# Designing a Binder for a Receiver Domain, One Mutant at a Time

The target was a response regulator receiver domain-containing protein from unclassified Novosphingobium.

Target sequence: MARVLLVEDEFLVRQLAADELSDAGHDVTEAENGDSAYQILLGQQPFDLVMTDIRMPGALDGWALGAEALRLRPSLAVVYSSGFSTEIRPLTERERMLPKPYRMNQLVDMVDALLGGGS

Starting binder, 63 residues: PSELSELMKKMAEHYLKEGKETVSKEEVMEFVKENNPGLVDLIEANLDKPVDVQQIYAAAQPP

Computed backbone of the complex, before any changes:
Amino acid sequence: MARVLLVEDEFLVRQLAADELSDAGHDVTEAENGDSAYQILLGQQPFDLVMTDIRMPGALDGWALGAEALRLRPSLAVVYSSGFSTEIRPLTERERMLPKPYRMNQLVDMVDALLGGGS
Amino acid sequence: PSELSELMKKMAEHYLKEGKETVSKEEVMEFVKENNPGLVDLIEANLDKPVDVQQIYAAAQPP
Repeated sequence: MARVLLVEDEFLVRQLAADELSDAGHDVTEAENGDSAYQILLGQQPFDLVMTDIRMPGALDGWALGAEALRLRPSLAVVYSSGFSTEIRPLTERERMLPKPYRMNQLVDMVDALLGGGS
Repeated sequence: PSELSELMKKMAEHYLKEGKETVSKEEVMEFVKENNPGLVDLIEANLDKPVDVQQIYAAAQPP
């Protein structure tokens, strides 16, 4: 069980990802963009993980959102969803990259490994 | 699989055969009206961006 902030601007992908994470037993909050996700993170709702696209329209892209999420909540894990041409960037131990296209079981497995394997 | 998941698989397979990387909202709506008219209202109300065909296909695959 993890509390996930799912940041995805494409409706169909967002719905499938949210459904699969919920079916795996996670508590999912959806955001359509980095700006909305940032506002949610400024609030009081607890989270264990942020899942975000790197390339999103608006003021905050996924890199900026991940950085702000970790600044606001240092114990978060972050999963970045990357396009094929996305620039590689050094990641902390709390960060993972999920290349597109990804299957929903890859997403669920990565979330479970980051949080469910906390031994 | 859900009705939405099955539609997305069918749609992605169709557009992959055409070699498309993205599909506009208008194209999606025409496909939905012809193939799954009960989903027209849901998708029209919520879809506001072009659809990435390869990501949708991958996302719609069973585990």

Everything that follows, structures and binding outcomes alike, was computed from predicted interfaces; none of it has been measured in a lab.

## 1. V51→A + P62→A

The first mutant trimmed two binder loop residues to alanine, V51→A and P62→A. No clear change in binding was predicted, so the parent stayed as it was. Binder V51 had only grazed the target's E10 and L12, and A51 did the same. At position 62, the binder's backbone had hydrogen-bonded to the target's R103, and it still did. That bond doesn't depend on the side chain, which probably explains why losing the proline ring cost so little.

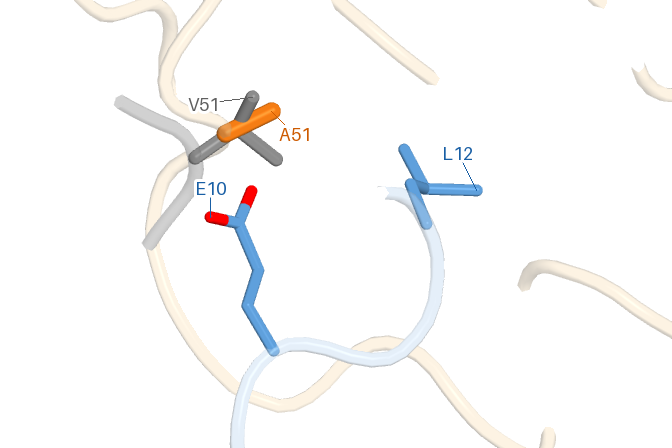
Close-up of V51→A, with the old side chain in gray, the new one in orange and the target's E10 and L12 in blue. These views use one predicted model apiece and draw its polar contacts as dashes; the text goes by what most predictions agree on, which may be fewer bonds.

## 2. D48→Y + A58→W

Next came two aromatic swaps: D48→Y in a binder loop and A58→W on helix 4. Again the predicted effect was close to neutral, and the parent was kept. Binder D48 had sat near the target's E32, acid facing acid; Y48 removed that clash of charge but found no lasting partner. W58 kept A58's contact with the target's P101 and reached R103 as well. Elsewhere, binder S2 and S5 gained hydrogen bonds to the target's D19 and L4 met F11, while M8 let go of L16, K49 of D9 and I56 of L12. The gains and losses may simply have offset each other.

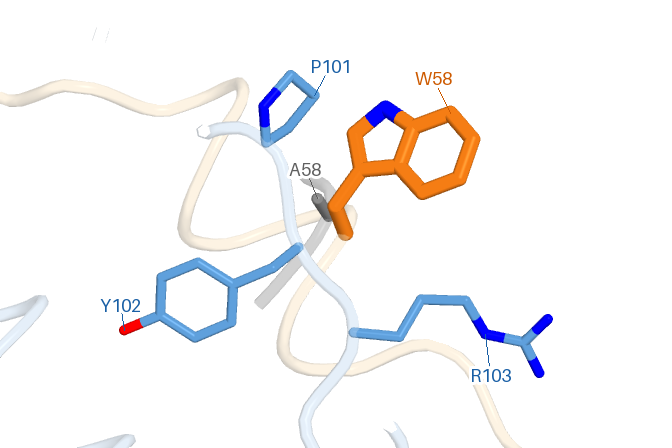
Close-up of A58→W beside the target's P101, Y102 and R103.

## 3. N46→L + Q54→N

This mutant paired N46→L on helix 3 with Q54→N on helix 4. It was predicted to weaken binding, and the parent was retained. In the parent, binder N46 lay against the target's F11, and Q54 lay against P101. The mutant's complex was not predicted reliably enough to read new contacts. N54 is shorter than glutamine, so it may have reached P101 less well. The contacts don't say why a greasy leucine beside F11 failed to help, and the two swaps can't be separated.

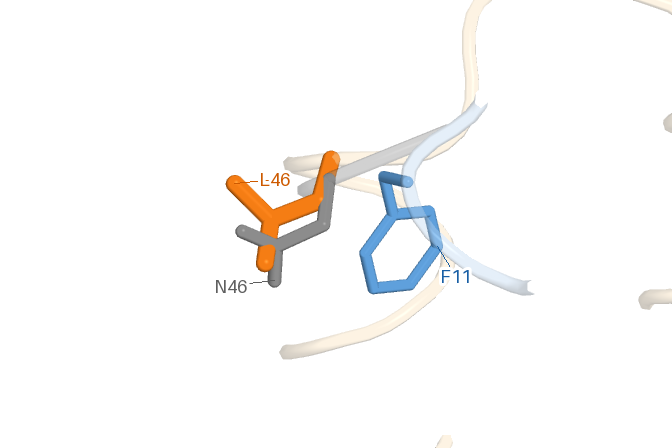
Close-up of N46→L near the target's F11.

## 4. M8→R + Q55→K

Here two positive charges went in, M8→R on helix 1 and Q55→K on helix 4. The predicted effect was strongly negative, and the parent did not change. Binder M8 had rested on the target's L12 and L16, both greasy. Binder Q55 had touched V13 and Y102, and its side chain had hydrogen-bonded to the backbone of Y102. No trustworthy arrangement came back for the mutant. A charged arginine is a poor match for two leucines, which probably contributed, though K55 may share the blame.

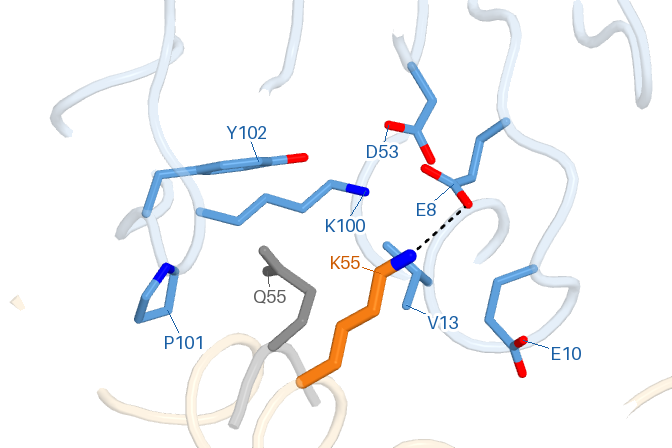
Close-up of Q55→K, with the target's E8, E10, V13, D53, K100, P101 and Y102.

## 5. M8→F + Q61→V

Position 8 came up again, this time as M8→F, joined by Q61→V in the loop after helix 4. The mutant was predicted to bind less well, so the parent carried on. F8 kept the greasy character that R8 had lacked, but its ring is bulkier and stiffer than methionine's flexible chain, and may have suited the target's L12 and L16 less well. Binder Q61 had touched the target's R103, and valine gave up its polar group there. With the mutant's interface uncertain, neither swap could be singled out.

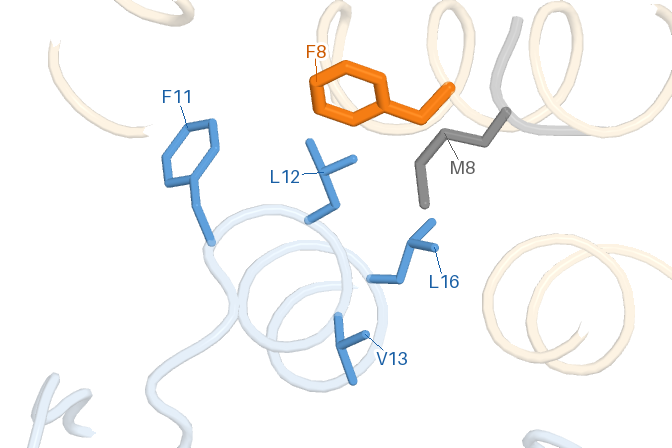
Close-up of M8→F, with the target's F11, L12, V13 and L16.

## 6. Q55→Y + I56→L

Two neighbors on helix 4 changed together, Q55→Y and I56→L. Binding was predicted to weaken greatly, and the parent stood. Binder Q55 had supplied the contacts with the target's V13 and Y102, plus the side-chain hydrogen bond to Y102's backbone. Binder I56 had covered L12 and V13. The mutant's own contacts could not be read with confidence. Tyrosine is much larger than glutamine, so crowding at position 55 is a fair suspicion; I56→L kept both size and greasiness, but it can't be cleared.

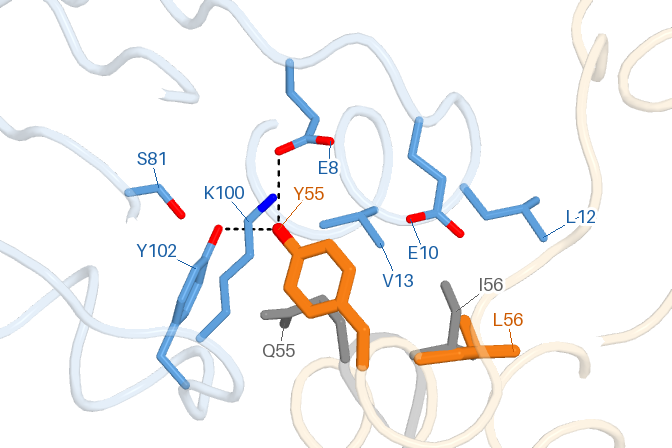
Close-up of Q55→Y and I56→L, with the target's E8, E10, L12, V13, S81, K100 and Y102.

## 7. L42→M + I56→V

This mutant made two conservative swaps, L42→M on helix 3 and I56→V on helix 4. The prediction hardly moved, and the parent remained in place. M42 still lay against the target's F11, as L42 had. V56, one carbon shorter than isoleucine, made only light contact with E10, L12, V13 and L16. Binder A59 picked up a contact with L16. Both new side chains stayed greasy, which likely kept this surface acceptable.

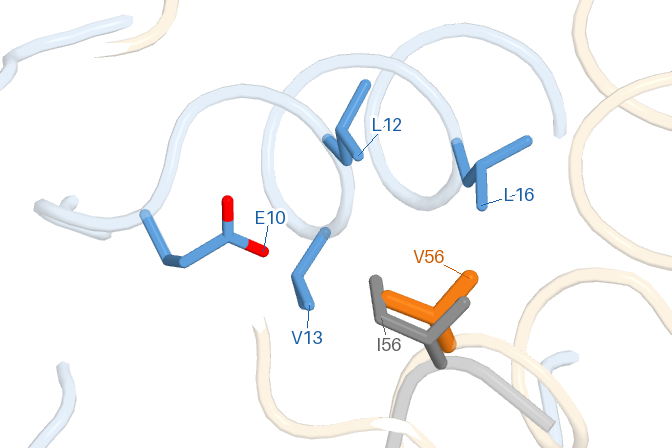
Close-up of I56→V, with the target's E10, L12, V13 and L16.

## 8. P1→S + S5→Q

The next swaps were near the binder's start: P1→S in the leading loop and S5→Q on helix 1. The predicted effect was negative, and large, so the parent was unchanged. That is hard to explain from the contacts. Binder P1 had no lasting contact with the target, and S5 only brushed L16. The mutant's predicted complex was too uncertain to show what S1 or Q5 did.

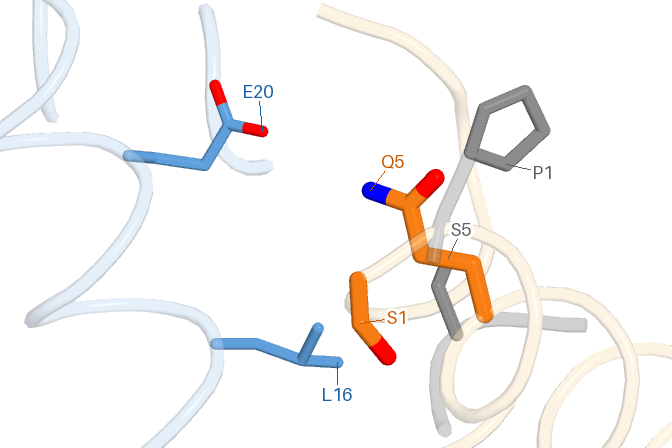
Close-up of P1→S and S5→Q, the mutant laid onto the earlier design's pose, with the target's L16 and E20.

## 9. S5→Q + Q55→W

S5→Q returned on helix 1, now with Q55→W on helix 4. This mutant too was predicted to weaken binding, and the parent was kept. Q55's hydrogen bond to the backbone of the target's Y102 was at stake, along with its contacts to V13 and Y102. Tryptophan is far bulkier and lacks glutamine's amide, which may have hurt. The new interface could not be read reliably, so Q5 stayed a possible contributor.

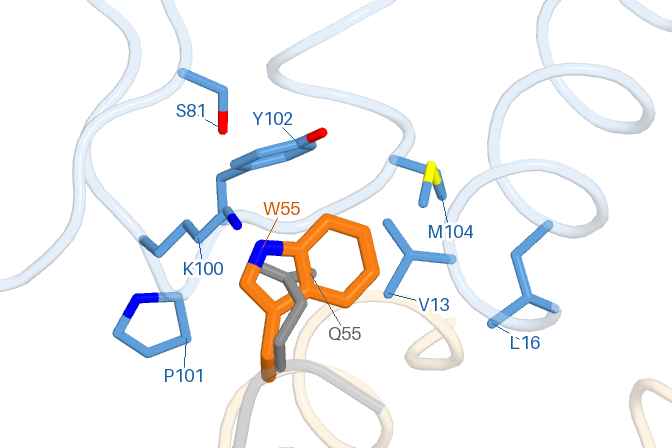
Close-up of Q55→W, with the target's V13, L16, S81, K100, P101, Y102 and M104.

## 10. S5→Q + A45→S

S5→Q appeared once more, this time with A45→S on helix 3. The mutant was predicted to strengthen binding, and it became the new parent. Q5 now lay against the target's L16, which S5 had only brushed. The longer side chain probably made that possible. Position 45 had no lasting contact with the target before or after, and binder I56 lost its contact with V13. The gain belongs to the pair, since neither swap was tested alone.

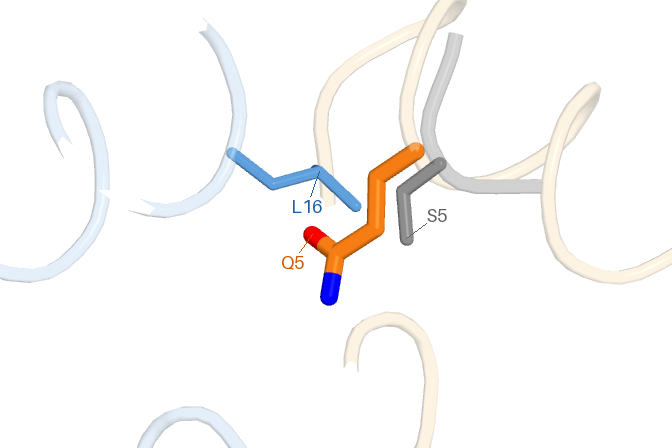
Close-up of S5→Q beside the target's L16.

## 11. I43→H + A58→G

From the new parent, this mutant changed I43→H on helix 3 and A58→G on helix 4. Binding was predicted to become much weaker, so the parent held. Binder I43 had made slight contact with the target's F11, and A58 had touched P101 and R103. Histidine is more polar than isoleucine, and glycine has no side chain to offer and tends to loosen a helix. Either could have done the damage, and the mutant's unreliable interface didn't settle which.

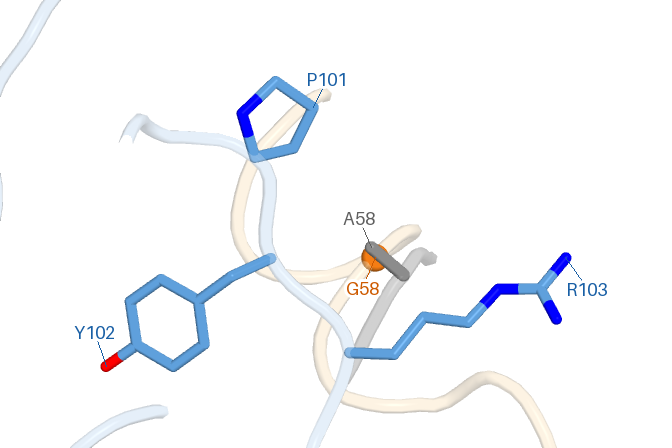
Close-up of A58→G, with the target's P101, Y102 and R103.

## 12. P1→S + K9→R

P1→S came back, paired with K9→R on helix 1. The predicted effect was positive, and this mutant became the parent. S1 now touched the target's D19, where P1 had made no lasting contact; a small polar residue plausibly suits an acidic neighbor. R9, like K9, had no steady contact, and kept the positive charge. Binder Q61 also regained R103. This parent held both S1 and Q5, the pair that had fared so badly on the starting design, so the surrounding sequence seems to matter, though the contacts don't show how.

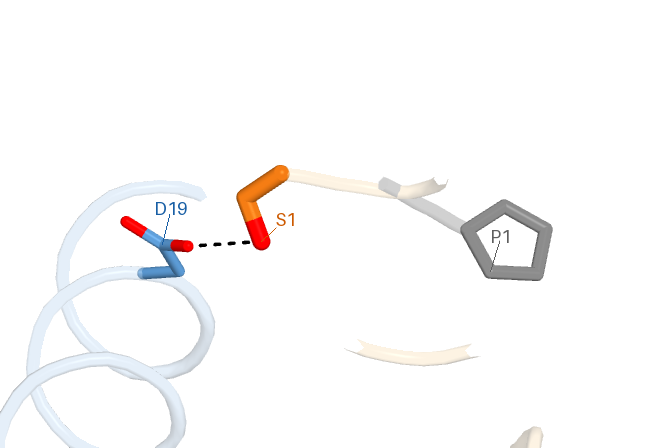
Close-up of P1→S beside the target's D19, with the old binder laid onto the new pose.

## 13. S45→K + Q55→W

This mutant combined S45→K on helix 3 with a second look at Q55→W on helix 4. It was predicted to bind less well, and the parent stayed. This time the contacts were readable. W55 touched the target's E10, V13, K100, P101 and Y102, more residues than Q55 had, but the hydrogen bond to Y102's backbone was gone. Binder Q54 lost P101, and A58 lost Y102 and R103. New contacts from binder L4 to Q15, M8 to V13 and I43 to L12 did not make up for it. The bulky ring may have disturbed its neighbors; K45 touched nothing steadily.

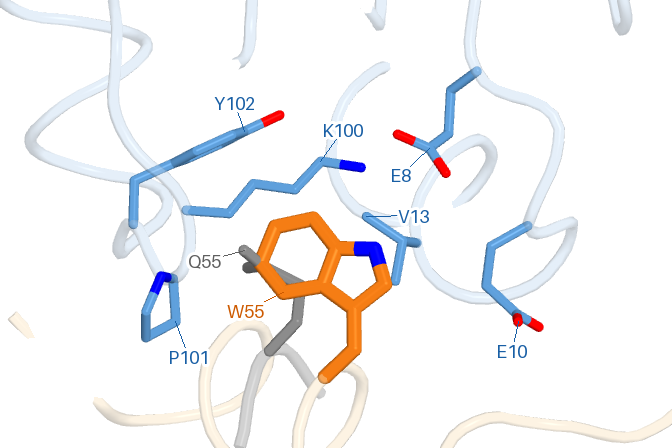
Close-up of Q55→W, with the target's E8, E10, V13, K100, P101 and Y102.

## 14. E26→D + L39→M

Two positions away from the target came next: E26→D on helix 2 and L39→M on helix 3. Despite the mild chemistry, a large loss of binding was predicted, and the parent was kept. Neither residue had a lasting contact with the target, so the contacts don't explain the result. One possibility is that these residues help hold the binder's own shape, but nothing here tested that.

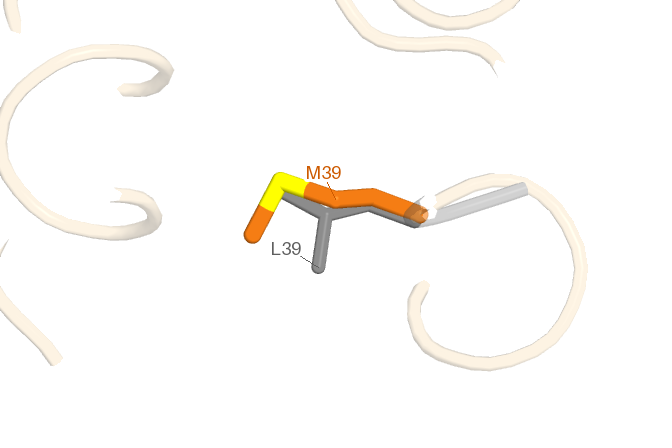
Close-up of L39→M, the mutant laid onto the earlier design's pose, with no target residue close enough to be drawn.

## 15. N46→W + P62→D

This mutant joined N46→W on helix 3 to P62→D in the binder's final loop. The predicted effect was strongly negative, leaving the parent as it was. Binder N46 had sat against the target's F11, and P62 lay loosely near R103. D62 brought a charge opposite to R103's, yet no benefit showed. W46 is far larger than asparagine and may have been too big for its place, but the mutant's interface was too uncertain to confirm it.

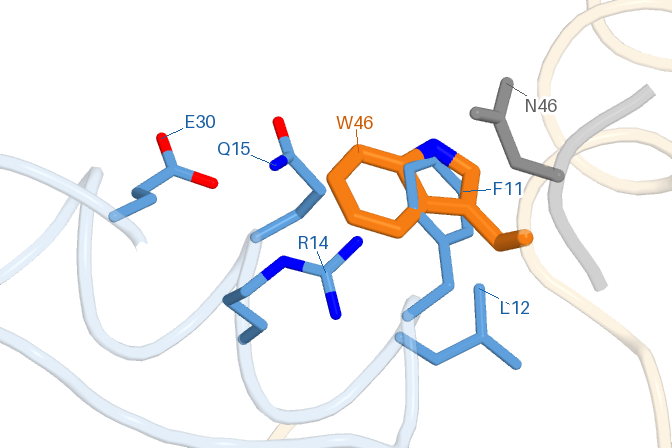
Close-up of N46→W, the mutant laid onto the earlier design's pose, with the target's F11, L12, R14, Q15 and E30.

## 16. N36→D + D48→T

Two binder loop residues changed here, N36→D and D48→T. The mutant was predicted to strengthen binding, and it took over as the parent. Neither position had a steady contact with the target, before or after, so the contacts don't account for the gain. One swap added a negative charge and the other removed one. Which of them mattered, if only one did, remains open.

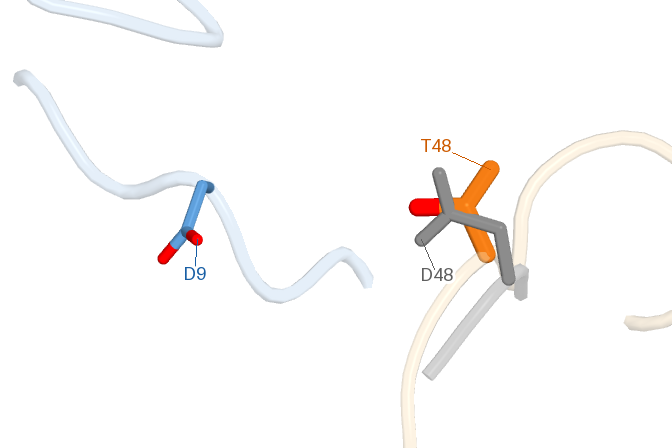
Close-up of D48→T, with the target's D9.

## 17. L4→E + L42→I

This mutant put an acid on helix 1 with L4→E and reshaped helix 3 with L42→I. Binding was predicted to weaken sharply, and the parent stayed put. Binder L4 had lightly touched the target's L12 and Q15, and L42 had lain against F11. E4 replaced a greasy side chain with a charged one close to L12, a likely cost. I42 stayed greasy but changed shape, and its share of the loss can't be separated.

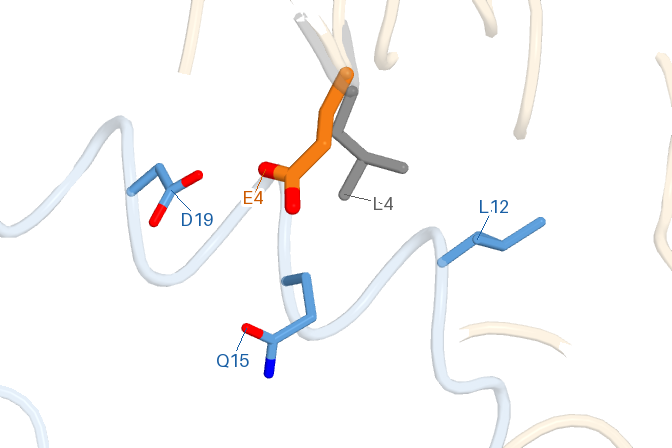
Close-up of L4→E, the mutant laid onto the earlier design's pose, with the target's L12, Q15 and D19.

## 18. N46→D + Q55→D

Two acids went in together, N46→D on helix 3 and Q55→D on helix 4. The predicted effect was strongly negative, so the parent was not replaced. D46 still lay against the target's F11. D55 formed a salt bridge with K100, but it also sat near E10, another acid, and lost Q55's contacts with V13 and Y102 and the hydrogen bond to Y102's backbone. Binder A59 lost M104 too. The new salt bridge apparently didn't repay those losses.

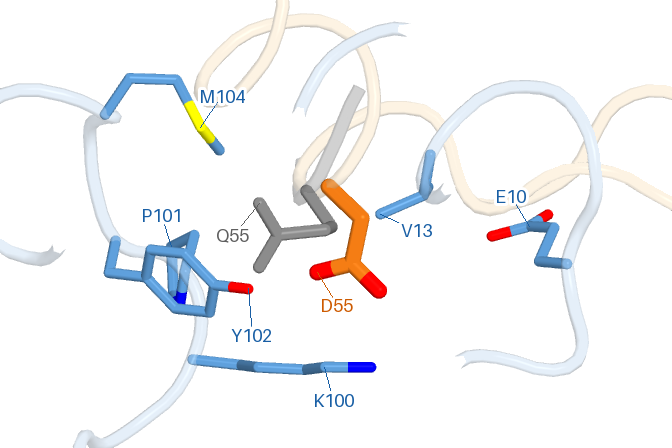
Close-up of Q55→D, with the target's E10, V13, K100, P101, Y102 and M104.

## The design that came out on top

The best design was the parent carrying P1→S, S5→Q, K9→R, N36→D, A45→S and D48→T. Its predicted binding was far better than the starting design's, with a confidently modelled interface.

Final binder: SSELQELMRKMAEHYLKEGKETVSKEEVMEFVKENDPGLVDLIESNLTKPVDVQQIYAAAQPP

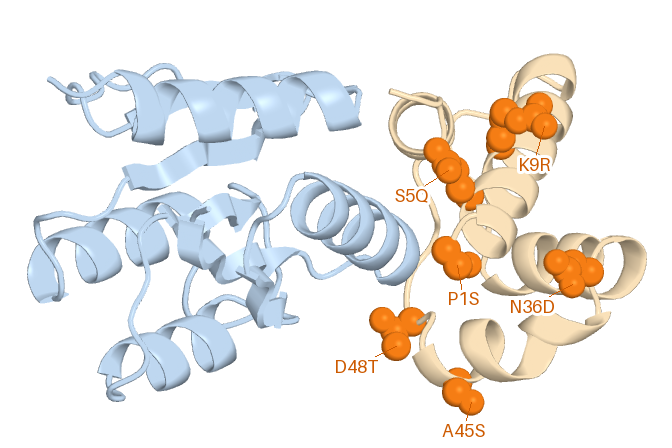
The whole final complex, with the target in pale blue, the binder in pale orange and the side chains that differ from the start as orange spheres.

## What this target wants from a binder

The predictions favor a greasy core facing the target's F11, L12, V13 and L16. Binder position 8 did best as methionine; mutants with arginine or phenylalanine there both fell. Position 42 suits leucine and tolerated methionine, while position 56 suits isoleucine and tolerated valine.

Position 55 gave the most consistent signal. Glutamine touches V13 and Y102 and hydrogen-bonds to Y102's backbone, and every mutant with lysine, tyrosine, tryptophan or aspartate there was predicted to be weaker. Each carried a second swap, so the case is strong but not proven. Position 46 looks similar: asparagine beside F11 outlasted leucine, tryptophan and aspartate, also always in company.

At position 58, small alanine works against P101 and R103. Tryptophan was tolerated, but glycine appeared in a much weaker mutant. Positions 51 and 62 accepted alanine. At the rim, a polar residue at position 1 near D19 and glutamine at position 5 against L16 are favored in the final sequence, though that pair failed in the starting one. K49, never varied, pairs its positive charge with D9.

What the predictions advise against is charge facing the greasy core, an acid near E10, and bulk at position 55. They also urge care with residues that never touch the target, since even mild swaps at positions 26 and 39 came with a large predicted loss.